# Side-chain swaps in a minibinder against DprA

The starting design was an 84-residue helical minibinder modelled against DNA processing protein DprA from an unclassified Methylobacterium, possibly a single domain of that protein. All structures and outcomes here were computed, with no experimental confirmation.

Target sequence: MLARLKSAEPALRANGVASLYLFGSHARDEARDDSDIDVFVDPAPGVTFGFLPFMAAYEAIEAAVGARVDYGTRSGLHPVLRPTIERDAVRVF

Starting design: QDPEEIFLSILDEMSVNELFEPLFGPLEDFSFEDQAKILKRKLEFIEELIKRVENPEAKRVLRFIYYLLYRRRERIVRVIEEEQ

Predicted structure:
Amino acid sequence: MLARLKSAEPALRANGVASLYLFGSHARDEARDDSDIDVFVDPAPGVTFGFLPFMAAYEAIEAAVGARVDYGTRSGLHPVLRPTIERDAVRVF
Amino acid sequence: QDPEEIFLSILDEMSVNELFEPLFGPLEDFSFEDQAKILKRKLEFIEELIKRVENPEAKRVLRFIYYLLYRRRERIVRVIEEEQ
């Protein structure tokens, strides 16, 4: 999982992504074959993160993983769930 | 101008936060159960938009927005079920 996500790094950086995190069951090493893949990204600092680059970054992640993923930004995480998600997150790059 | 092309050019100028704050920010004041119900209605509305839109790029964008709301709702539903 991490190696596949890491392979997306050049495409994500080209779209203004500074970091990628894996969370949820895959980050806890508790994933089953049918487990969802959960990721979030941080944009490069000092740059407004555009919606179309955000969508292009998703498509690069989906292509690298070969499946749909649960995707968003750190600031877009549900505020009630965010502390737990950030605690469990594993930095891919 | 074609309304679908206007939609796409507006998106090209907007940040992620400018598009999603109106969709998610107001929901945070509701219970998880009410958030799930509201998201279900929004998903139904977007699904109908996707059927009407003819521009392939506009459809692609709407499908992506649909998927983001769908995953947000799925996560909320999972929390509700775990608390029961």
């Amino acid at each position: 999982m991490l190696a596949r996500l890491k392979s997306a790094e050049p495409a994500l950086r080209a779209n203004g992504v500074a970091s990628l995190y894996l969370f949820g069951s895959h980050a806890r090493d508790e994933a089953r074959d049918d487990s969802d893949i959960d990721v979030f990204v941080d944009p490069a600092p000092g740059v407004t993160f555009g919606f179309l680059p955000f969508m292009a970054a998703y498509e690069a992640i989906e292509a690298a993983v070969g499946a749909r993923v649960d995707y968003g930004t750190r600031s877009g995480l549900h505020p009630v769930l965010r502390p737990t998600i950030e605690r469990d997150a594993v930095r891919v790059f | 101008q074609d309304p679908e092309e206007i939609f796409l050019s507006i998106l090209d100028e907007m940040s992620v936060n400018e598009l999603f704050e109106p969709l998610f920010g107001p929901l945070e004041d509701f219970s998880f159960e009410d958030q799930a119900k509201i998201l279900k209605r929004k998903l139904e509305f977007i699904e109908e938009l996707i059927k009407r839109v003819e521009n392939p790029e506009a459809k692609r964008v709407l499908r992506f927005i649909y998927y983001l709301l769908y995953r947000r709702r799925e996560r909320i539903v999972r929390v509700i079920e775990e608390e029961q």

The binder's fourth helix lay along the target. Its F64 sat in a hydrophobic patch formed by target F51, F54, M55, Y58 and Y71, while its R71, R75 and R78 faced an acidic cluster of target D36, D38 and D70. Binder M14 and V16 made backbone hydrogen bonds to target F51 and F49, and binder E28, F32 and Q35 met the target loop from H78 to V80. Each trial changed the working design, meaning the best one so far.

## Trial 1: L to F at position 11

This swap in the first helix was predicted to be harmless but no improvement, and it was not kept. The leucine had only grazed target F51 and L52. The larger ring rested against F51, as did binder M14 and V61, but binder D12 left target L52.

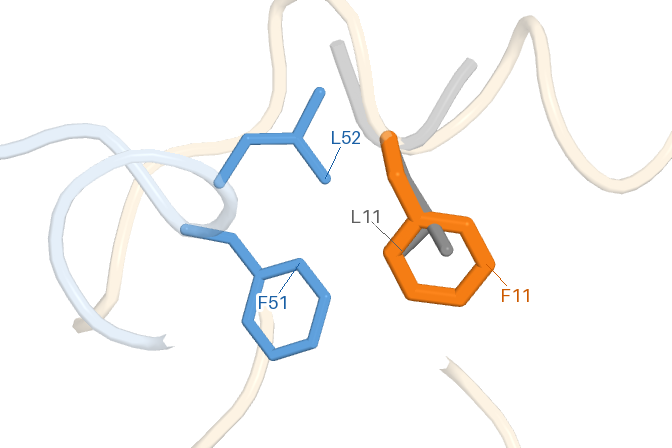
L to F at position 11 near target F51 and L52, with the old side chain gray, the new one orange and target residues blue. These views use one predicted model apiece and draw its polar contacts as dashes; the discussion ignores those that don't recur across predictions.

## Trial 2: E to D at position 28, R to Q at position 72

The pair was predicted to be harmful and was dropped. Both side chains became shorter. Binder D28 hardly reached target P79, and Q72 lost the arginine's hydrogen bond to the target G76 backbone and most of its contact with H78. Binder R75 also lost its salt bridge to target D38.

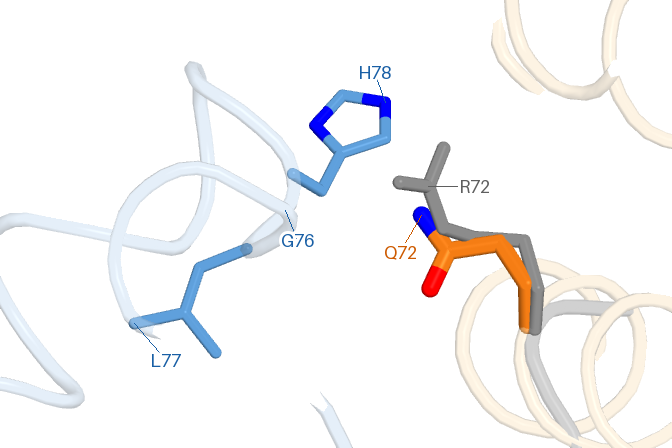
R to Q at position 72, with target G76, L77 and H78.

## Trial 3: L to E at position 11

This variant was predicted to bind far more weakly and was discarded. It could not be placed reliably on the target, so its contacts are unknown. A negative charge may be poorly tolerated where leucine had bordered the nonpolar target residues F51 and L52.

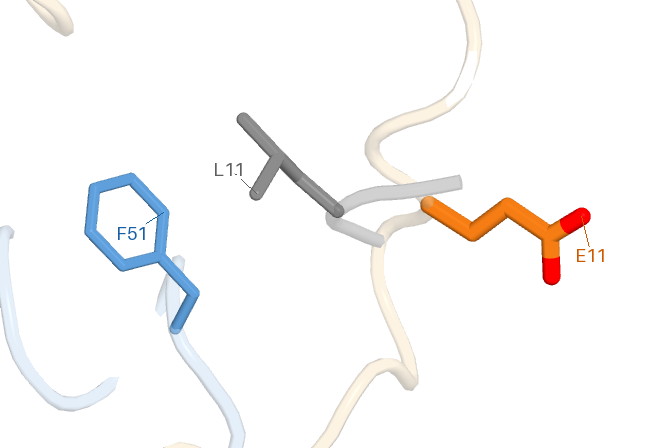
L to E at position 11, beside target F51.

## Trial 4: R to M at position 75, V to A at position 79

Predicted binding weakened, so neither swap stayed. Binder R75 had formed salt bridges with target D38 and D70 and leaned on F23 and L81, whereas uncharged methionine kept only L81. Alanine at 79 fell short of L81, which the valine had touched. Either loss could have contributed.

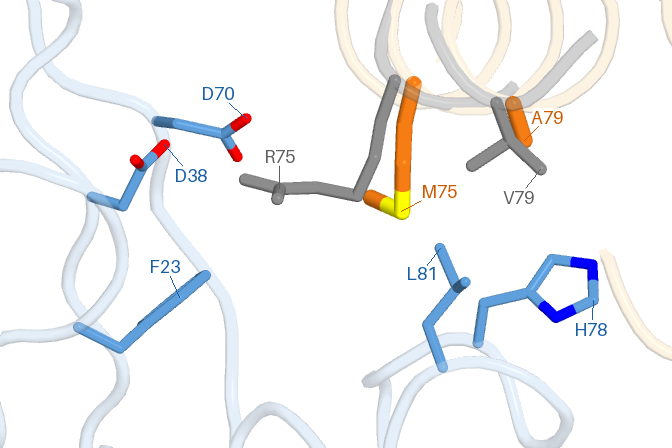
R to M at position 75 and V to A at position 79, with target F23, D38, D70, H78 and L81.

## Trial 5: R to Y at position 75

This single swap was predicted to be very harmful and was rejected. Tyrosine, like methionine, held on to target L81 but gave up F23 and the salt bridges. Together, these trials suggest that the site needs arginine's positive charge and reach.

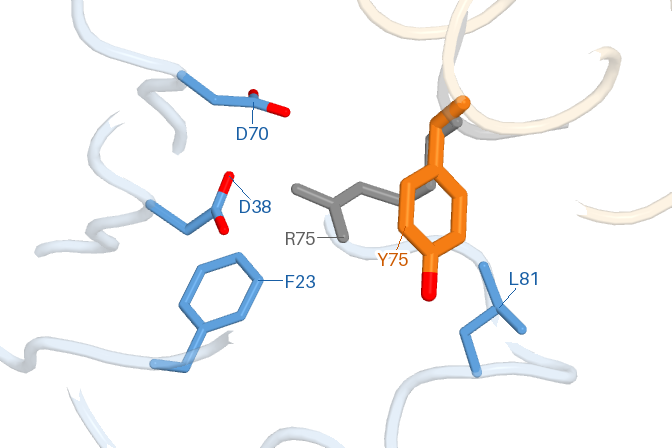
R to Y at position 75, with target F23, D38, D70 and L81.

## Trial 6: F to I at position 64

The isoleucine variant was predicted to bind more weakly, and phenylalanine stayed. The smaller, branched side chain still met target F51, F54 and M55 but no longer Y58 or Y71. Binder M14 also lost its backbone hydrogen bond to target F51, suggesting that an underfilled patch let the binder shift.

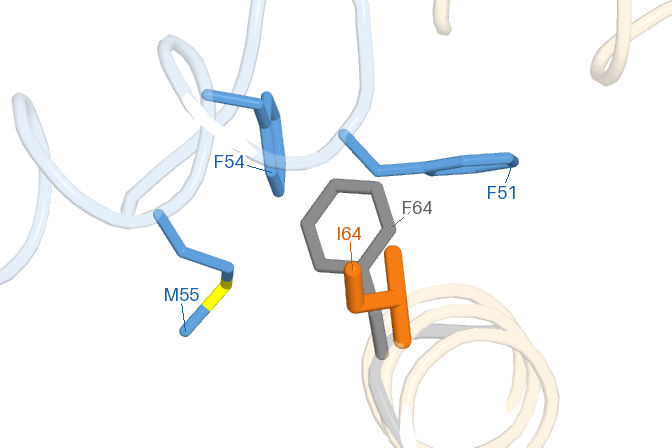
F to I at position 64, with target F51, F54 and M55 and the old binder laid onto the new pose.

## Trial 7: L to F at position 11, V to I at position 61

These swaps were predicted to be helpful and gave the new working design. Binder F11 pressed against target F51 and L52, while I61 added F51 to the valine's contact with M55. Binder M14 also settled against F51. Since F11 alone had made little difference, the larger side chain at 61 probably mattered, by itself or in partnership with the ring.

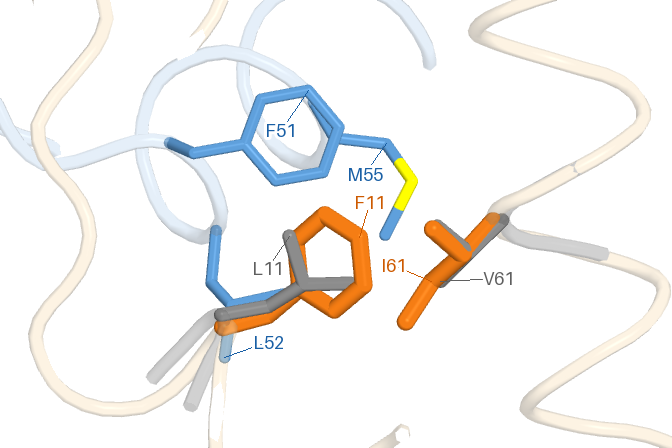
V to I at position 61 and L to F at position 11, with target F51, L52 and M55.

## Trial 8: S to P at position 15

Proline was predicted to weaken binding sharply and was not adopted. The loop serine had brushed target T48 through F51. Proline rested on T48, but binder M14's side chain came away from F51. The rigid ring may have strained a loop whose flanking residues hydrogen-bond to the target backbone.

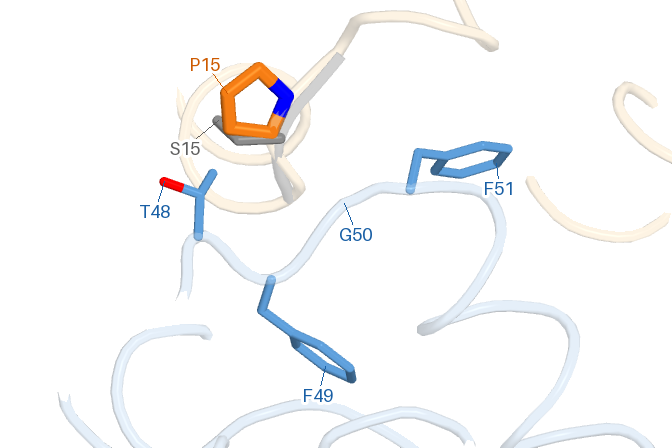
S to P at position 15, with target T48, F49, G50 and F51.

## Trial 9: R to N at position 71

This variant was predicted to bind more tightly and became the working design. Arginine had formed salt bridges with target D36 and D70, whereas asparagine simply lay against D70. Binder F11 also lost target L52. The contacts do not explain the gain, though less crowding among the binder's arginines is one possibility.

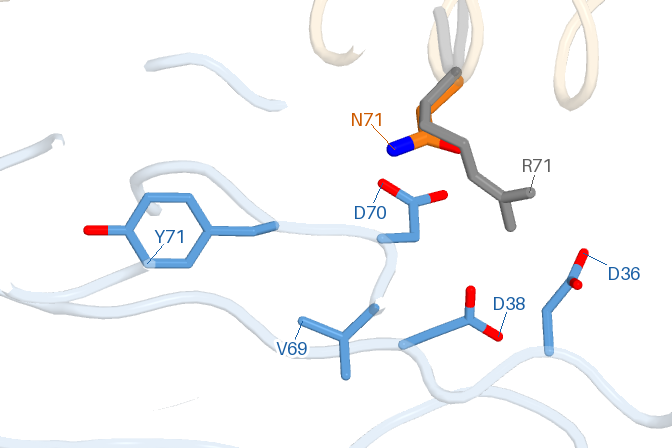
R to N at position 71, with target D36, D38, V69, D70 and Y71.

## Trial 10: F to N at position 20, R to L at position 72

The combination was predicted to be very harmful and was set aside. Binder F20 had by now been lying against target F54 and G76, but the small, polar asparagine only skimmed S75 and G76. Leucine at 72 kept target H78 but could not donate arginine's hydrogen bond to the G76 backbone.

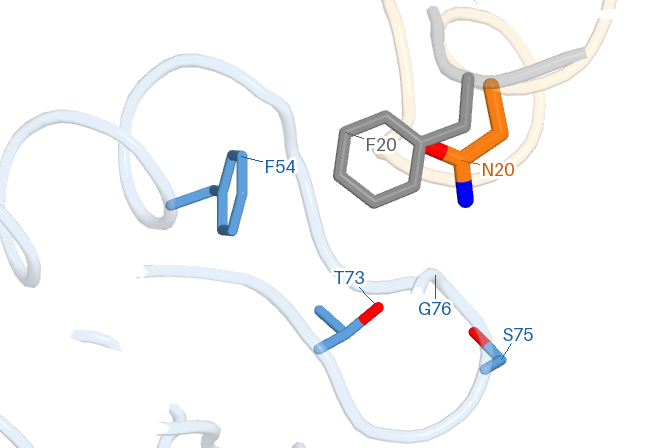
F to N at position 20, with target F54, T73, S75 and G76.

## Trial 11: F to L at position 32, I to T at position 61

Much weaker binding was predicted, and the working design stood. Binder F32 had covered target H78 and V80, whereas leucine scarcely met H78. The smaller, more polar threonine at 61 kept target F51 but lost M55. Nonpolar contact thus thinned at separate sites, and either could be responsible.

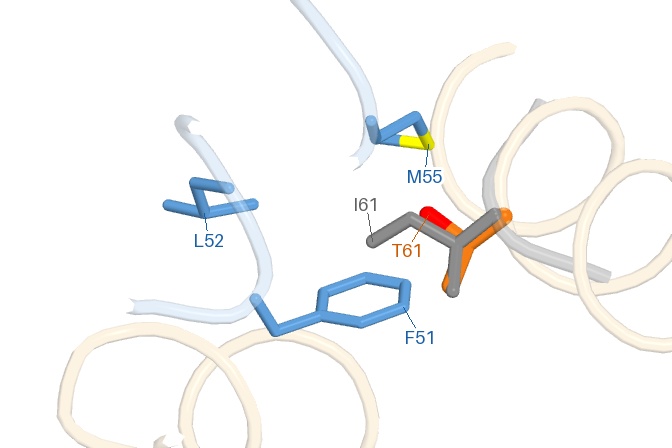
I to T at position 61, with target F51, L52 and M55.

## Trial 12: F to L at position 11, E to M at position 28

This variant was predicted to bind far more weakly and was dropped. The restored leucine still touched target F51, but binder M14's side chain no longer did. Methionine at 28 added target H78 to the glutamate's contact with P79. These modest changes do not readily explain so large a decline.

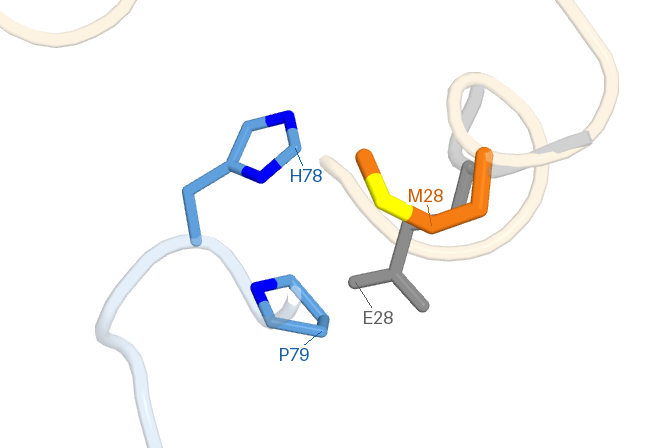
E to M at position 28, with target H78 and P79.

## Trial 13: S to T at position 15

The swap was predicted to be harmless, and with nothing gained, serine stayed. Threonine rested on target T48, which serine had only brushed, and other contacts held. Proline had also reached T48, so its penalty more likely came from its effect on the loop.

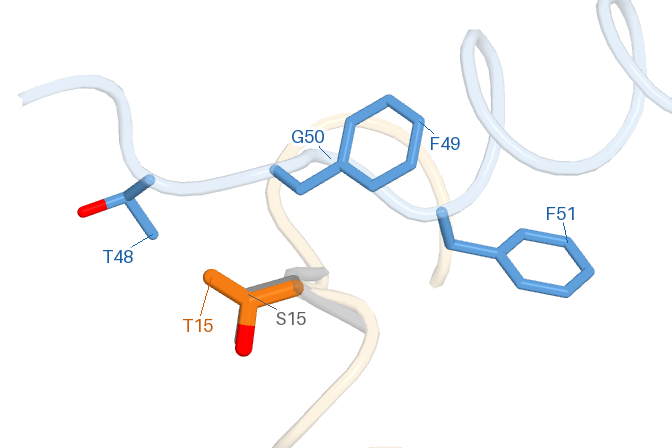
S to T at position 15, with target T48, F49, G50 and F51.

## Trial 14: S to K at position 15, F to A at position 20

The pair was predicted to be severely harmful and was rejected. No dependable pose emerged. Alanine removed the ring that had met target F54 and G76, and lysine put a long, charged side chain near target T48 through F51, but their effects cannot be separated.

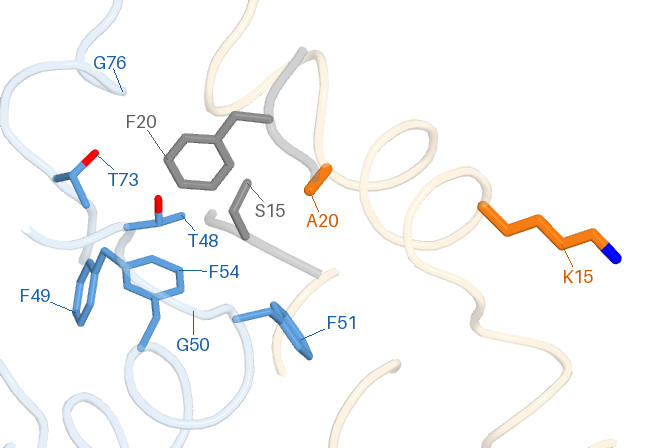
F to A at position 20 and S to K at position 15, laid onto the earlier design's pose, with target T48, F49, G50, F51, F54, T73 and G76.

## Trial 15: I to A at position 61, R to Y at position 78

Predicted binding fell steeply, so both swaps were discarded. Alanine, like threonine before it, kept target F51 but lost M55, and binder M14's side chain slipped off F51. Tyrosine at 78 found no lasting partner to replace the arginine's salt bridge with target D36.

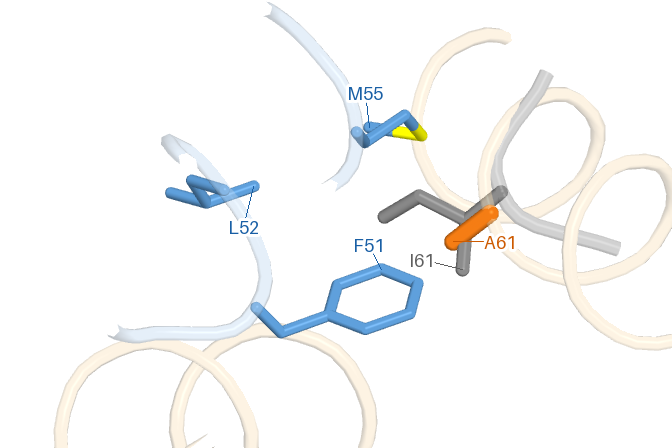
I to A at position 61, with target F51, L52 and M55.

## Trial 16: L to F at position 68, R to E at position 78

These swaps were predicted to be very harmful and were not kept. Phenylalanine at 68 met target F54 just as leucine had, adding bulk without a new partner. Glutamate at 78 lost the salt bridge to target D36. Repulsion from that aspartate is plausible, as is crowding by the new ring.

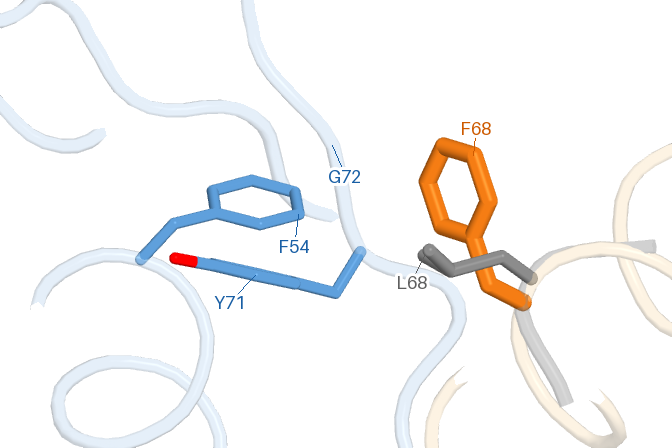
L to F at position 68, with target F54, Y71 and G72.

## Trial 17: F to M at positions 32 and 64

The double methionine variant was predicted to bind more weakly and was dropped. Each methionine reached the same target residues as the ring it replaced, but binder I61 and the M14 side chain lost target F51. Flexible chains may support this surface less well than flat, rigid rings.

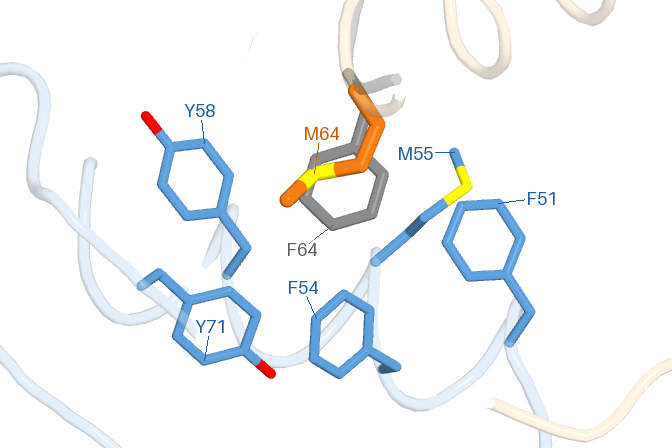
F to M at position 64, with target F51, F54, M55, Y58 and Y71.

## Trial 18: M to W at position 14

A large loss in binding was predicted, and methionine remained. Tryptophan preserved the backbone hydrogen bond to target F51 but lost the side-chain packing against it. The bulky indole probably could not fit where the slender methionine had lain.

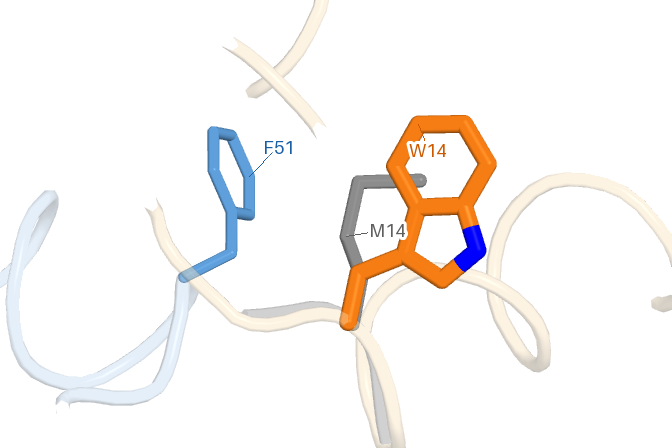
M to W at position 14, beside target F51.

## Trial 19: F to Y at position 20, E to K at position 74

The pair was predicted to be helpful and was carried forward. Binder Y20 kept target G76, traded F54 for T73 and hydrogen-bonded to the T73 backbone, while binder L19 took up contact with F54. Glutamate at 74 had lacked a steady partner, but lysine formed a salt bridge with target D36. Binder Y67 left target Y58 and V69 and hydrogen-bonded to R68. Both swaps look chemically suitable, though neither was tested alone.

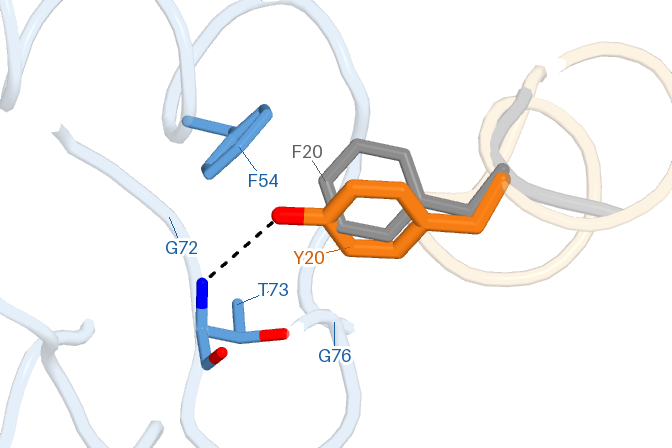
F to Y at position 20, with target F54, G72, T73 and G76.

## The final design

The best design overall carried F11, Y20, I61, N71 and K74. It was predicted to bind far more tightly than the starting design, with a confidently modelled interface.

Final design: QDPEEIFLSIFDEMSVNELYEPLFGPLEDFSFEDQAKILKRKLEFIEELIKRVENPEAKRILRFIYYLLYNRRKRIVRVIEEEQ

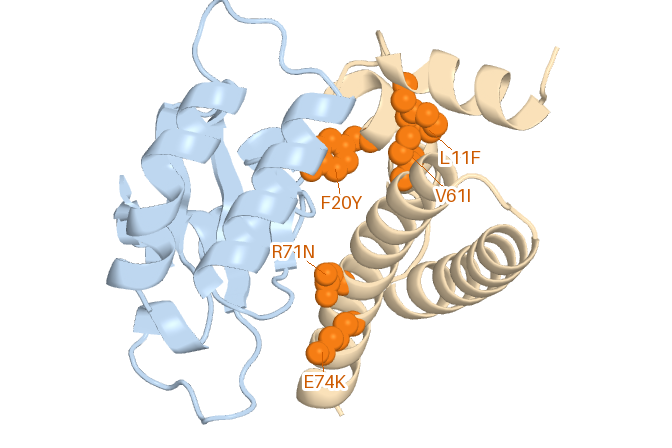
The whole final complex, with the target pale blue, the binder pale orange and side chains that differ from the start as orange spheres.

## What this target wants from a binder

The predictions favor close nonpolar packing around target F51, F54 and M55. That means an aromatic ring at binder position 64, isoleucine at 61 together with phenylalanine at 11, and methionine at 14. They disfavor glutamate at 11, tryptophan at 14 and proline at 15, where serine or threonine suited the loop.

At the target's acidic cluster, the predictions favor well-placed positive charge. Binder R75 had the clearest support, and K74 was part of a helpful pair, but neutral asparagine did better than arginine at 71. Variants replacing binder R78 fared badly, although each carried another swap.

Along target T73 to L81, the predictions favor tyrosine at binder position 20 and arginine at 72, both able to hydrogen-bond to the target backbone, with phenylalanine at 32 covering H78 and V80. Smaller side chains at these positions appear best avoided, though that evidence comes entirely from paired swaps.